Designing an antibody against a Brevundimonas toxin

The target is a toxin from the bacterium Brevundimonas, possibly one domain of it. Its binding site spans several strands, the neighboring loops and a little of a helix, mixing charged side chains with hydrophobic ones.

Target sequence: MARLRISKAARADMRAIFRQSAEMFGLSQADAYVADLHSAFDLIATFPQSGRESRKTEPPVRILPRKAHIILYASDDQGVLILRVRHAREDWLNDPLGHTADTGGEP

Starting antibody Fv: VH: QVQLVQSGAEVKKPGASVKVSCKASGYTFTDYYMHWVRQAPGQGLEWMGRIDPKNGDTKYAPRLQDRVTMTRDTSTSTVYMELSSLRSEDTAVYYCARQSSLGGFNYWGQGTTVTVSS VL: DVVMTQSPLSLPVTLGQPASISCKSSQSIDPDSIFNSLHWFQQRPGQSPRRLIYKIYERSSGVPDRFSGSGSGTDFTLKISRVEAEDVGVYYCMQSNGDSYTFGQGTRLEIK

Predicted complex (target, then binder):
């Protein structure tokens, strides 16, 4: 199992997902949904190659869809870093340089 | 275990070319970009460029793009950096360094000293 | 092109005391970006560089927790909470932006 870290940005993404889910669907469903996203992080730590690789970024990133969200992560022999968790219907690479569309989602 | 082993020291005259090799082992060679970084005596680090070993695609530092060529041989898991039209200011230690998917360069070769003197 | 400016360039420190190294970028680096980031390297005397910190905040495997990275925008800092003898060397920041990779000038850390 590779060492798992969650970036500052991804932790903020998870908090925002929880808050939005709780507002729309209540605390019980928000808890279950966030727990499912964390179980996907555990899957990535166990099988780092689970997500497809995109070479549209440098360095390349991996993409794992989960429910309504996309998990963006990087992995190598030193560990796994969860980079972002974005909604699948967004332009889900929030890149200040404007690179988005080719990370594997269809709109 | 990941290793990057570079070719030995070189002494060259101005105007010549040098080709430094970097042999990778301990990982899937085509999965990670390889960078070249040089360091003149008593100076800091200067990025020279990188190669994608899967397809041979390269990006070079603008200051060097007219003189540097990077290639690879996937059958031997080896990358090469060739610098042409050598000048005395090209005297440096040349490092290969593997791109980390997490960020930065997480493995470095031992360095190759290139001395350019008349 | 991005310019990375380190300060100080020379940093004498007493053993056991903290050290702080600044790195300023000519262009803003969004800590939430997957394309742009900043990394720190250590080069001990006579050795190849090694990565200490990646993506501004993350310690590399095997790097002691006395090393930490912080910052945002154009201003970034590497801190050593208690300097030890093995910390002697030159420290470099490096910016990555998908097109190019730029090192700072280096900060030489010495025990006084």

Antibody residues carry the prefix VH or VL and are numbered sequentially along each chain; residues without a prefix belong to the target. All structures here are modeled, so every binding effect is a prediction rather than a measurement. Each design is built on and compared with the baseline, meaning the best design so far, and its mutations are kept only if it becomes the new baseline.

We begin with VH S100N and VH S101A in CDR-H3, where the serines hydrogen bond to target D76 and the backbone of S75, respectively. Does this design gain or lose affinity? It is predicted to lose a great deal, and no reliable bound structure emerges. Disturbing either hydrogen bond could be responsible.

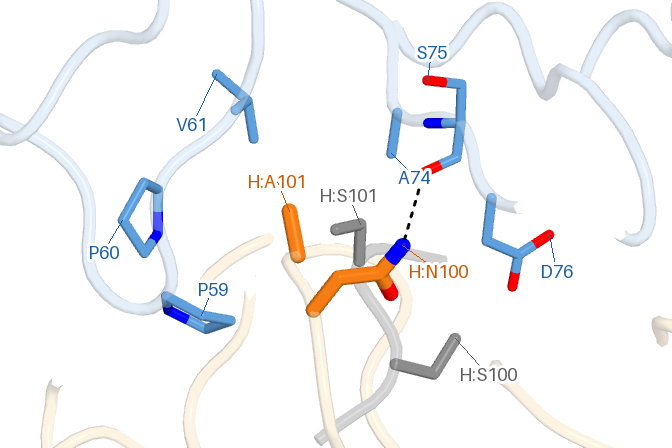
VH S100N and VH S101A near target S75 and D76, with old side chains in gray, new ones in orange and target residues in blue. Only one of the repeated predictions is pictured each time, with dashes for its possible hydrogen bonds; the text follows the consensus of the predictions, so the two can differ.

VH Y33 lies against target E58, and VL Y101 hydrogen bonds to the same glutamate. Does combining VH Y33L with VL Y101A impair binding? Yes, predicted binding is severely impaired. The complex is too uncertain to inspect, but removing both rings may leave this target loop poorly supported.

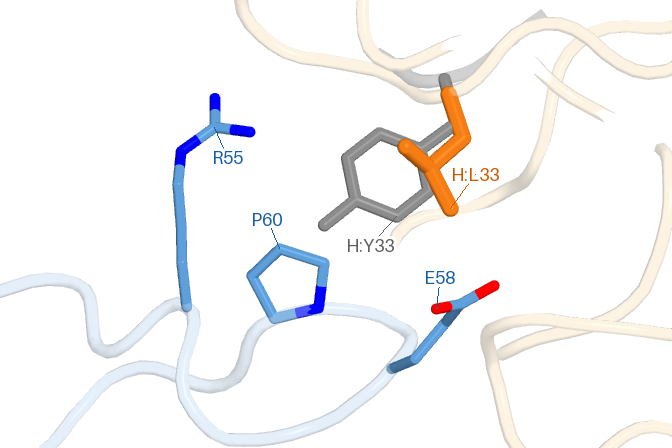
VH Y33L, overlaid on the baseline pose, with target R55, E58 and P60.

VH L102 nestles against target A74, S75, D76, Q78, G79 and V80. Suppose VH L102I is introduced alone: what happens to binding? It probably weakens. The new contacts cannot be read with confidence, though isoleucine branches closer to the backbone and may fit less well in the loop as it stands.

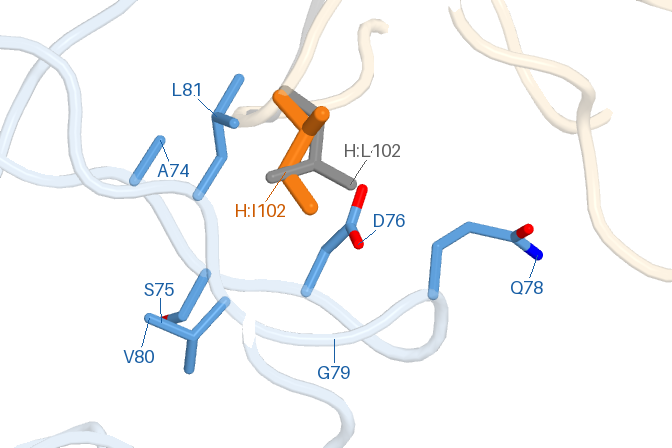
VH L102I with target A74 to D76 and Q78 to L81.

VH K54 sits near target R55, a like charge, while VL I34 rests on T57 and L83. What are VH K54W and VL I34L together likely to do to binding? They likely diminish it sharply, and the binding geometry becomes uncertain. Tryptophan's bulk or leucine's different shape may outweigh any relief from repulsion.

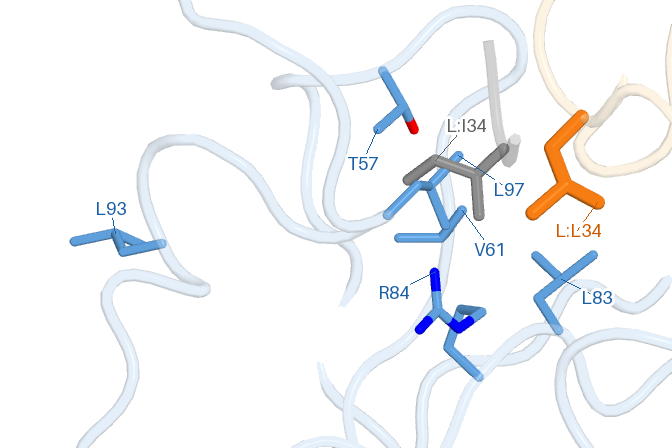
VL I34L with target T57, L83 and L93.

VH L102N makes the leucine beside target A74 to D76 polar, and VL S61Y enlarges a serine that only grazes R3 and Q78. Would you expect this design to bind more tightly or more loosely? Far more loosely, by prediction, with no dependable pose. Lost hydrophobic packing is a plausible cause, although the tyrosine could contribute.

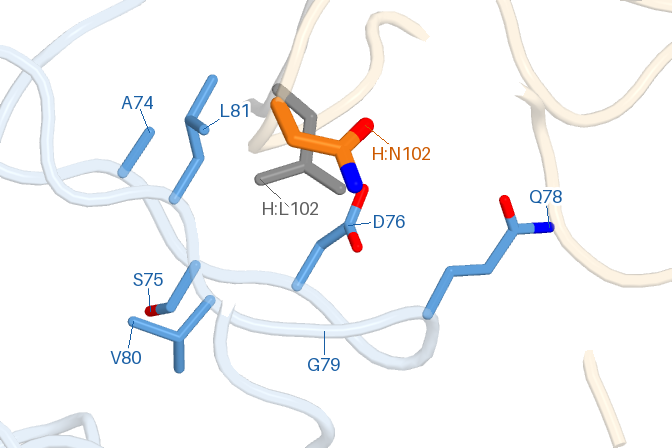
VH L102N, overlaid on the baseline pose, with target A74 to D76 and Q78 to L81.

VL R59 in CDR-L2 makes a backbone hydrogen bond to target R5. Does VL R59L gain or lose affinity? Neither: predicted affinity is about the same, and the baseline stays. The leucine only brushes R5, which suggests that the arginine contributes little overall.

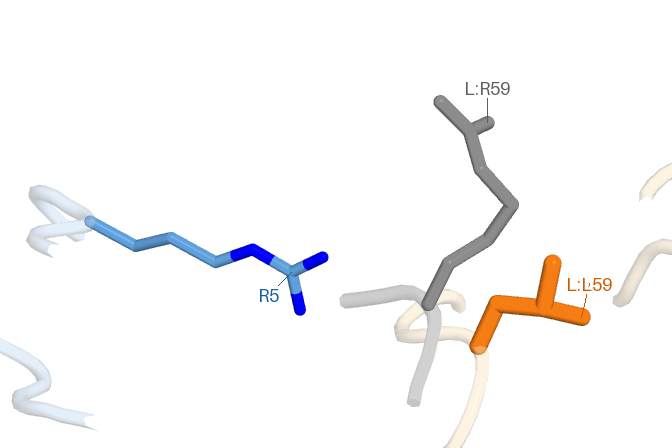
VL R59L beside target R5.

VH L102I returns at the contact with target A74 to D76, now with VL N97T, at a position lacking any steady contact. Does the pair impair binding? Yes, it is expected to weaken, and the pose is unresolved. The result resembles VH L102I alone, so the threonine apparently offers no rescue.

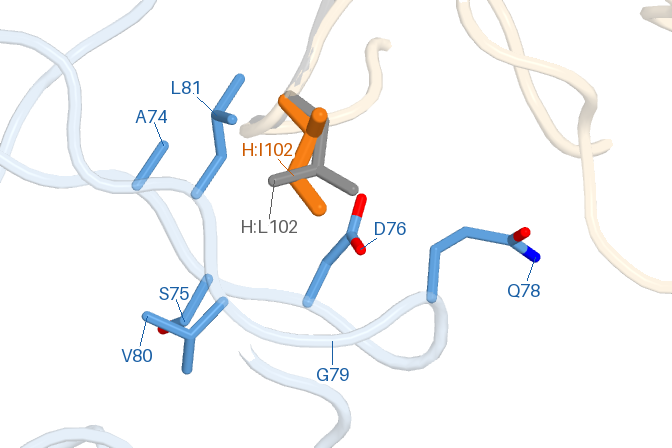
VH L102I among target residues including A74, D76 and V80.

Suppose VH L102R replaces that same closely packed leucine with a long, charged side chain. What happens to binding? It probably weakens greatly. No trustworthy structure shows why, but arginine may be too large and too costly to bury here, even with acidic D76 nearby.

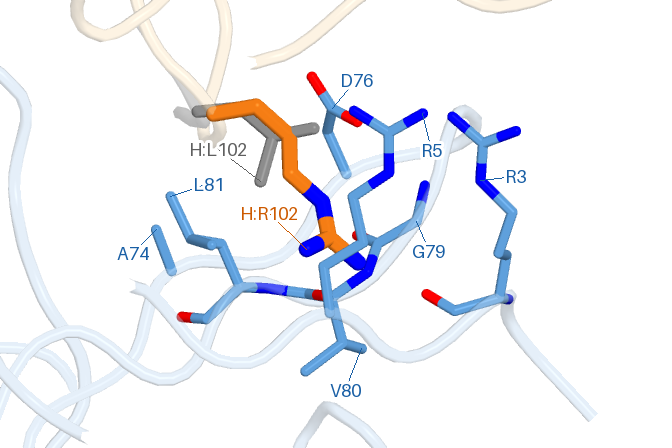
VH L102R, overlaid on the baseline pose, with target R3, R5, D76 and L81.

VH S100N alters the serine bonded to target D76, while VH L102T shortens the leucine lying along the same stretch. What is this likely to do to binding? It likely diminishes it a great deal, leaving the antibody's placement unclear. Both designs containing VH S100N fare badly, hinting that the small serine matters, though neither isolates it.

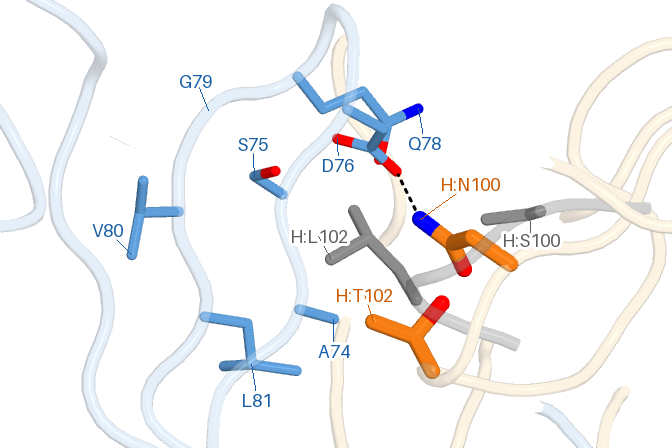
VH S100N and VH L102T with target A74 to D76 and Q78 to L81.

Now take VH S101T, VL K55Q and VL G98R. The serine bonds to the backbone of target S75, the lysine lies across L81 and L83, and the glycine skims E58. Is binding tighter or looser than the baseline's? It is computed to be much looser. Crowding or lost packing could be involved, but without a credible complex the cause remains open.

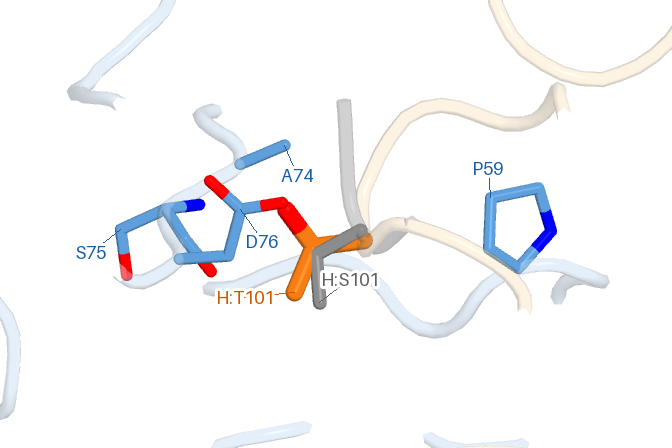
VH S101T, overlaid on the baseline pose, with target P59, A74, S75 and D76.

VL G98E changes only that glycine at the edge of target E58. Does the design gain or lose affinity? It loses predicted affinity. The new glutamate scarcely reaches E58, while VH L102 loses its contact with S75 and VL I34 its contact with T57. An acid near another acid, or the loss of glycine's flexibility, may shift the fit.

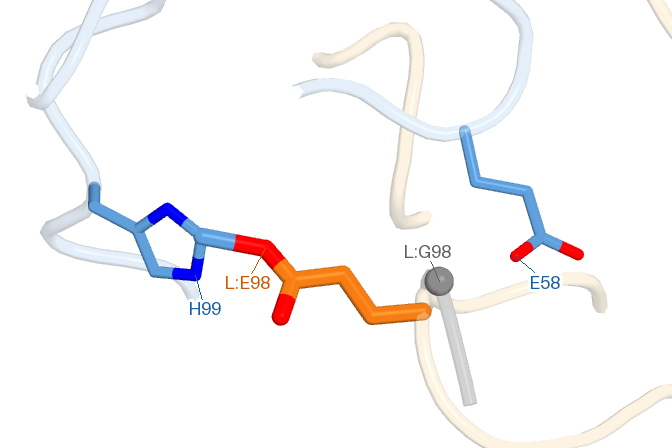
VL G98E with target E58 and H99.

VH D52 in CDR-H2 forms a salt bridge with target R55. Does VH D52E impair binding? No, it improves predicted binding, and this design becomes the baseline. The bridge persists, although VL Y57 no longer rests on K8. Glutamate's extra methylene may let the charges meet more comfortably, but the contacts alone do not explain the gain.

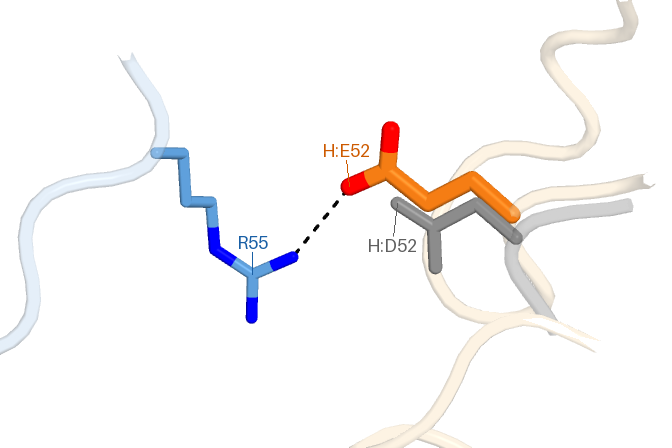
VH D52E beside target R55.

In this baseline, VH L102 touches target A74 to D76, Q78 and G79, while VH N106 only grazes D76 to Q78. Suppose VH L102I and VH N106D are introduced: what happens to binding? Probably little changes, so neither is kept. The isoleucine trades Q78 and G79 for L81, and the aspartate sits near the like charges of D76 and D77. VL Y57 regains K8, but VH Q99 loses its contact with P59 and VL R51 its hydrogen bond to Q78. The gains and losses may roughly cancel.

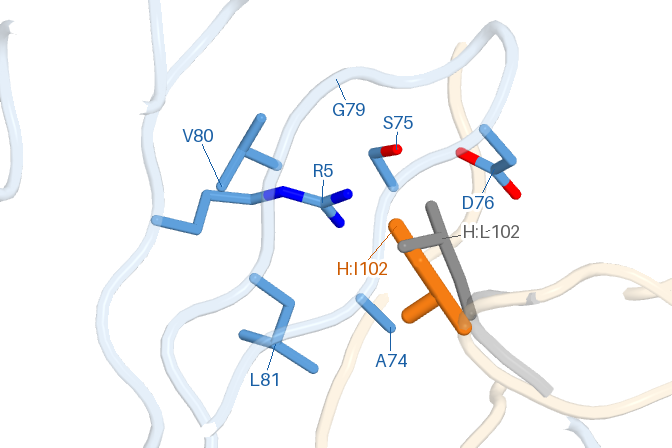
VH L102I with target R5, A74 to D76 and L81.

VH L102I is next paired with VL R59L, changing both the leucine against target A74 to D76 and the arginine whose backbone bonds to R5. What is this likely to do to binding? It likely diminishes it markedly, and no convincing pose is available to explain why. The drop exceeds what either mutation caused alone in the starting antibody, suggesting that their effects depend on context.

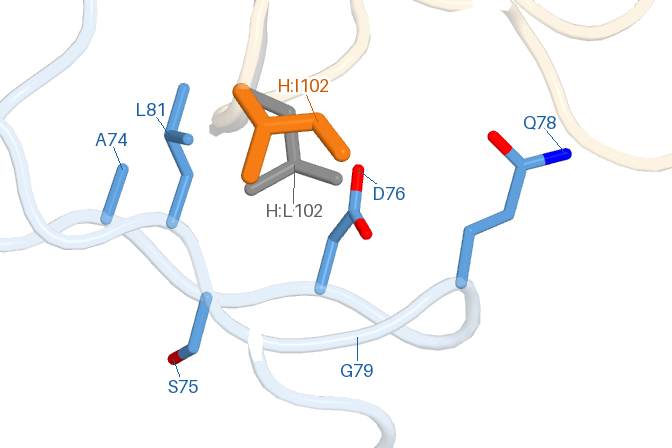
VH L102I with target A74 to D76, Q78, G79 and L81.

VL E58 forms a salt bridge with target R5 and leans on L81, next to the backbone bond from VL R59 to R5. Would you expect VL E58L with VL R59L to bind more tightly or more loosely? More tightly, according to the prediction, and both join the baseline. VL L58 gives up the bridge but still touches L81, and VL L59 keeps the backbone bond. VL Y57 now lies against K8 and hydrogen bonds to its backbone. A hydrophobic partner for L81 may seat CDR-L2 better. Since VL R59L alone was neutral earlier, VL E58L probably matters, though it is never tested alone.

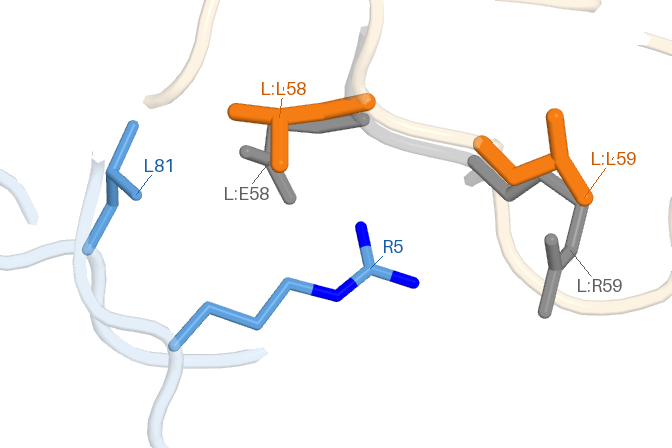
VL E58L and VL R59L with target R5 and L81.

Consider VH Q99H, VH L102I and VH N106D together. The glutamine rests on target P59, the leucine on A74 to D76 and G79, and the asparagine touches and hydrogen bonds to Q78. Does this design gain or lose affinity? It gains predicted affinity and becomes the baseline.

VH H99 stays on P59, VH I102 exchanges G79 for L81, and VH D106 lies near acidic D76 and D77. Elsewhere, VH Y33 reaches P60, VL I34 reaches W92, and VH K54 is no longer close to R55, while VH S101 loses its hydrogen bonds to S75 and D76. The other two mutations were neutral as a pair, so a histidine ring against proline may tip the balance, but the baseline has also changed since then.

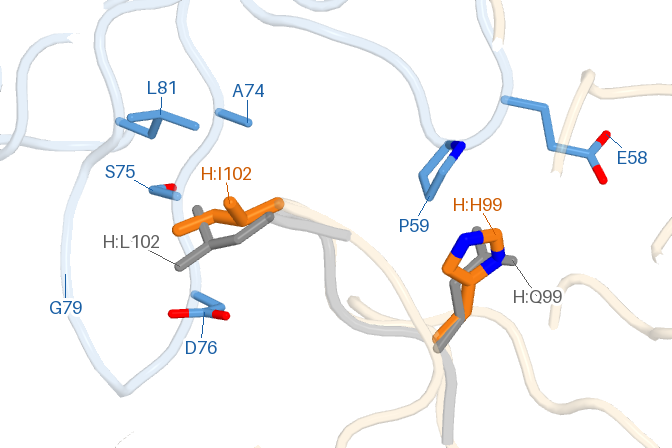
VH Q99H and VH L102I with target P59, A74 to D76 and L81.

VL F35 presses against target T57 and L93, and VL Y101 hydrogen bonds to E58. Do VL F35Y and VL Y101K impair binding? No, predicted binding is left about intact, and the baseline is unchanged. VL Y35 keeps T57 and hydrogen bonds to the backbone of L93, whereas VL K101 finds no lasting partner. The new bond may offset the lost one.

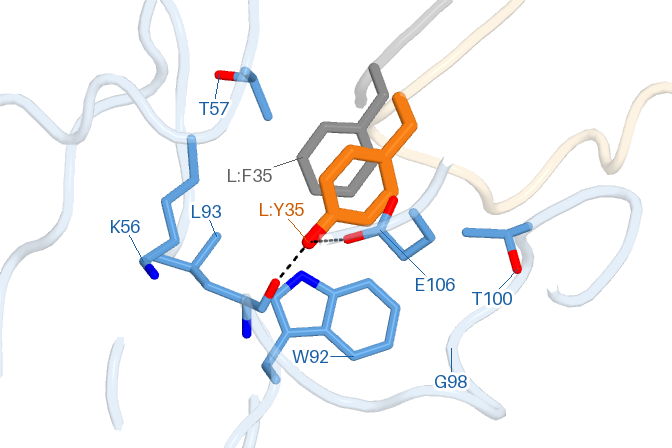
VL F35Y with target T57, W92 and L93.

VH R50 forms a salt bridge with target E58. Suppose VH R50Y is introduced: what happens to binding? It probably weakens drastically. The tyrosine hardly meets E58, which also loses its salt bridge to VH K59 and its hydrogen bond to VL Y101. A new hydrogen bond from VH Y33 to E58 does not compensate, suggesting that the arginine organizes the network around this glutamate.

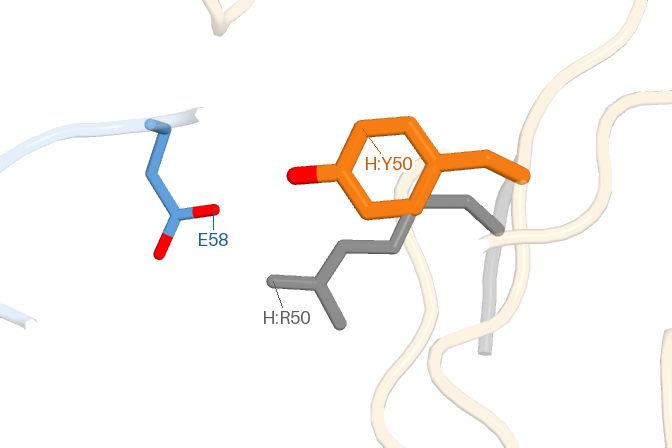
VH R50Y beside target E58.

The best design overall carries VH D52E, VH Q99H, VH L102I, VH N106D, VL E58L and VL R59L. It is predicted to bind far better than the starting antibody, and its interface is modeled with confidence.

Final sequence: VH: QVQLVQSGAEVKKPGASVKVSCKASGYTFTDYYMHWVRQAPGQGLEWMGRIEPKNGDTKYAPRLQDRVTMTRDTSTSTVYMELSSLRSEDTAVYYCARHSSIGGFDYWGQGTTVTVSS VL: DVVMTQSPLSLPVTLGQPASISCKSSQSIDPDSIFNSLHWFQQRPGQSPRRLIYKIYLLSSGVPDRFSGSGSGTDFTLKISRVEAEDVGVYYCMQSNGDSYTFGQGTRLEIK

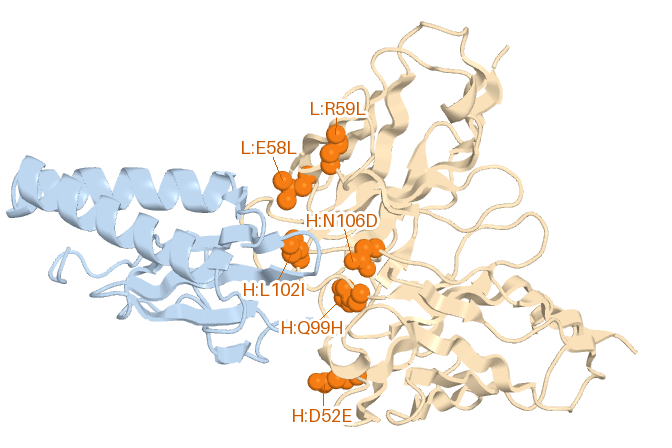
The whole final complex, with the target in pale blue, the antibody in pale orange and the side chains that differ from the start as orange spheres.

So what does this target want from a binder? The predictions favor opposite charges facing its R55 and E58 loop. Arginine at VH 50 is the clearest requirement, holding E58 with help from VH K59 and VL Y101, and glutamate at VH 52 is preferred to aspartate opposite R55. Rings at VH 33 and VH 99 cover the adjacent prolines, while VH S100 and VH R98 supply polar partners for D76 and D77, although the individual worth of these residues is untested.

They also favor hydrophobic side chains along the target's strands and nearby loops: leucine at VL 58 against L81, introduced alongside VL L59, isoleucine at VL 34 against L83 and W92, and an aromatic ring at VL 35 against T57. VH 102 suits a medium-sized aliphatic residue, with isoleucine matching or beating leucine only in designs that also carry VH D106.

The predictions argue against polar or charged residues at VH 102, glutamate at VL 98, and replacing either both CDR-H3 serines or both tyrosines beside target E58. They also favor judging each charge in its setting, since the salt bridge to R5 can be given up in an improved design, while losing the one from VH R50 to E58 comes with a large predicted cost.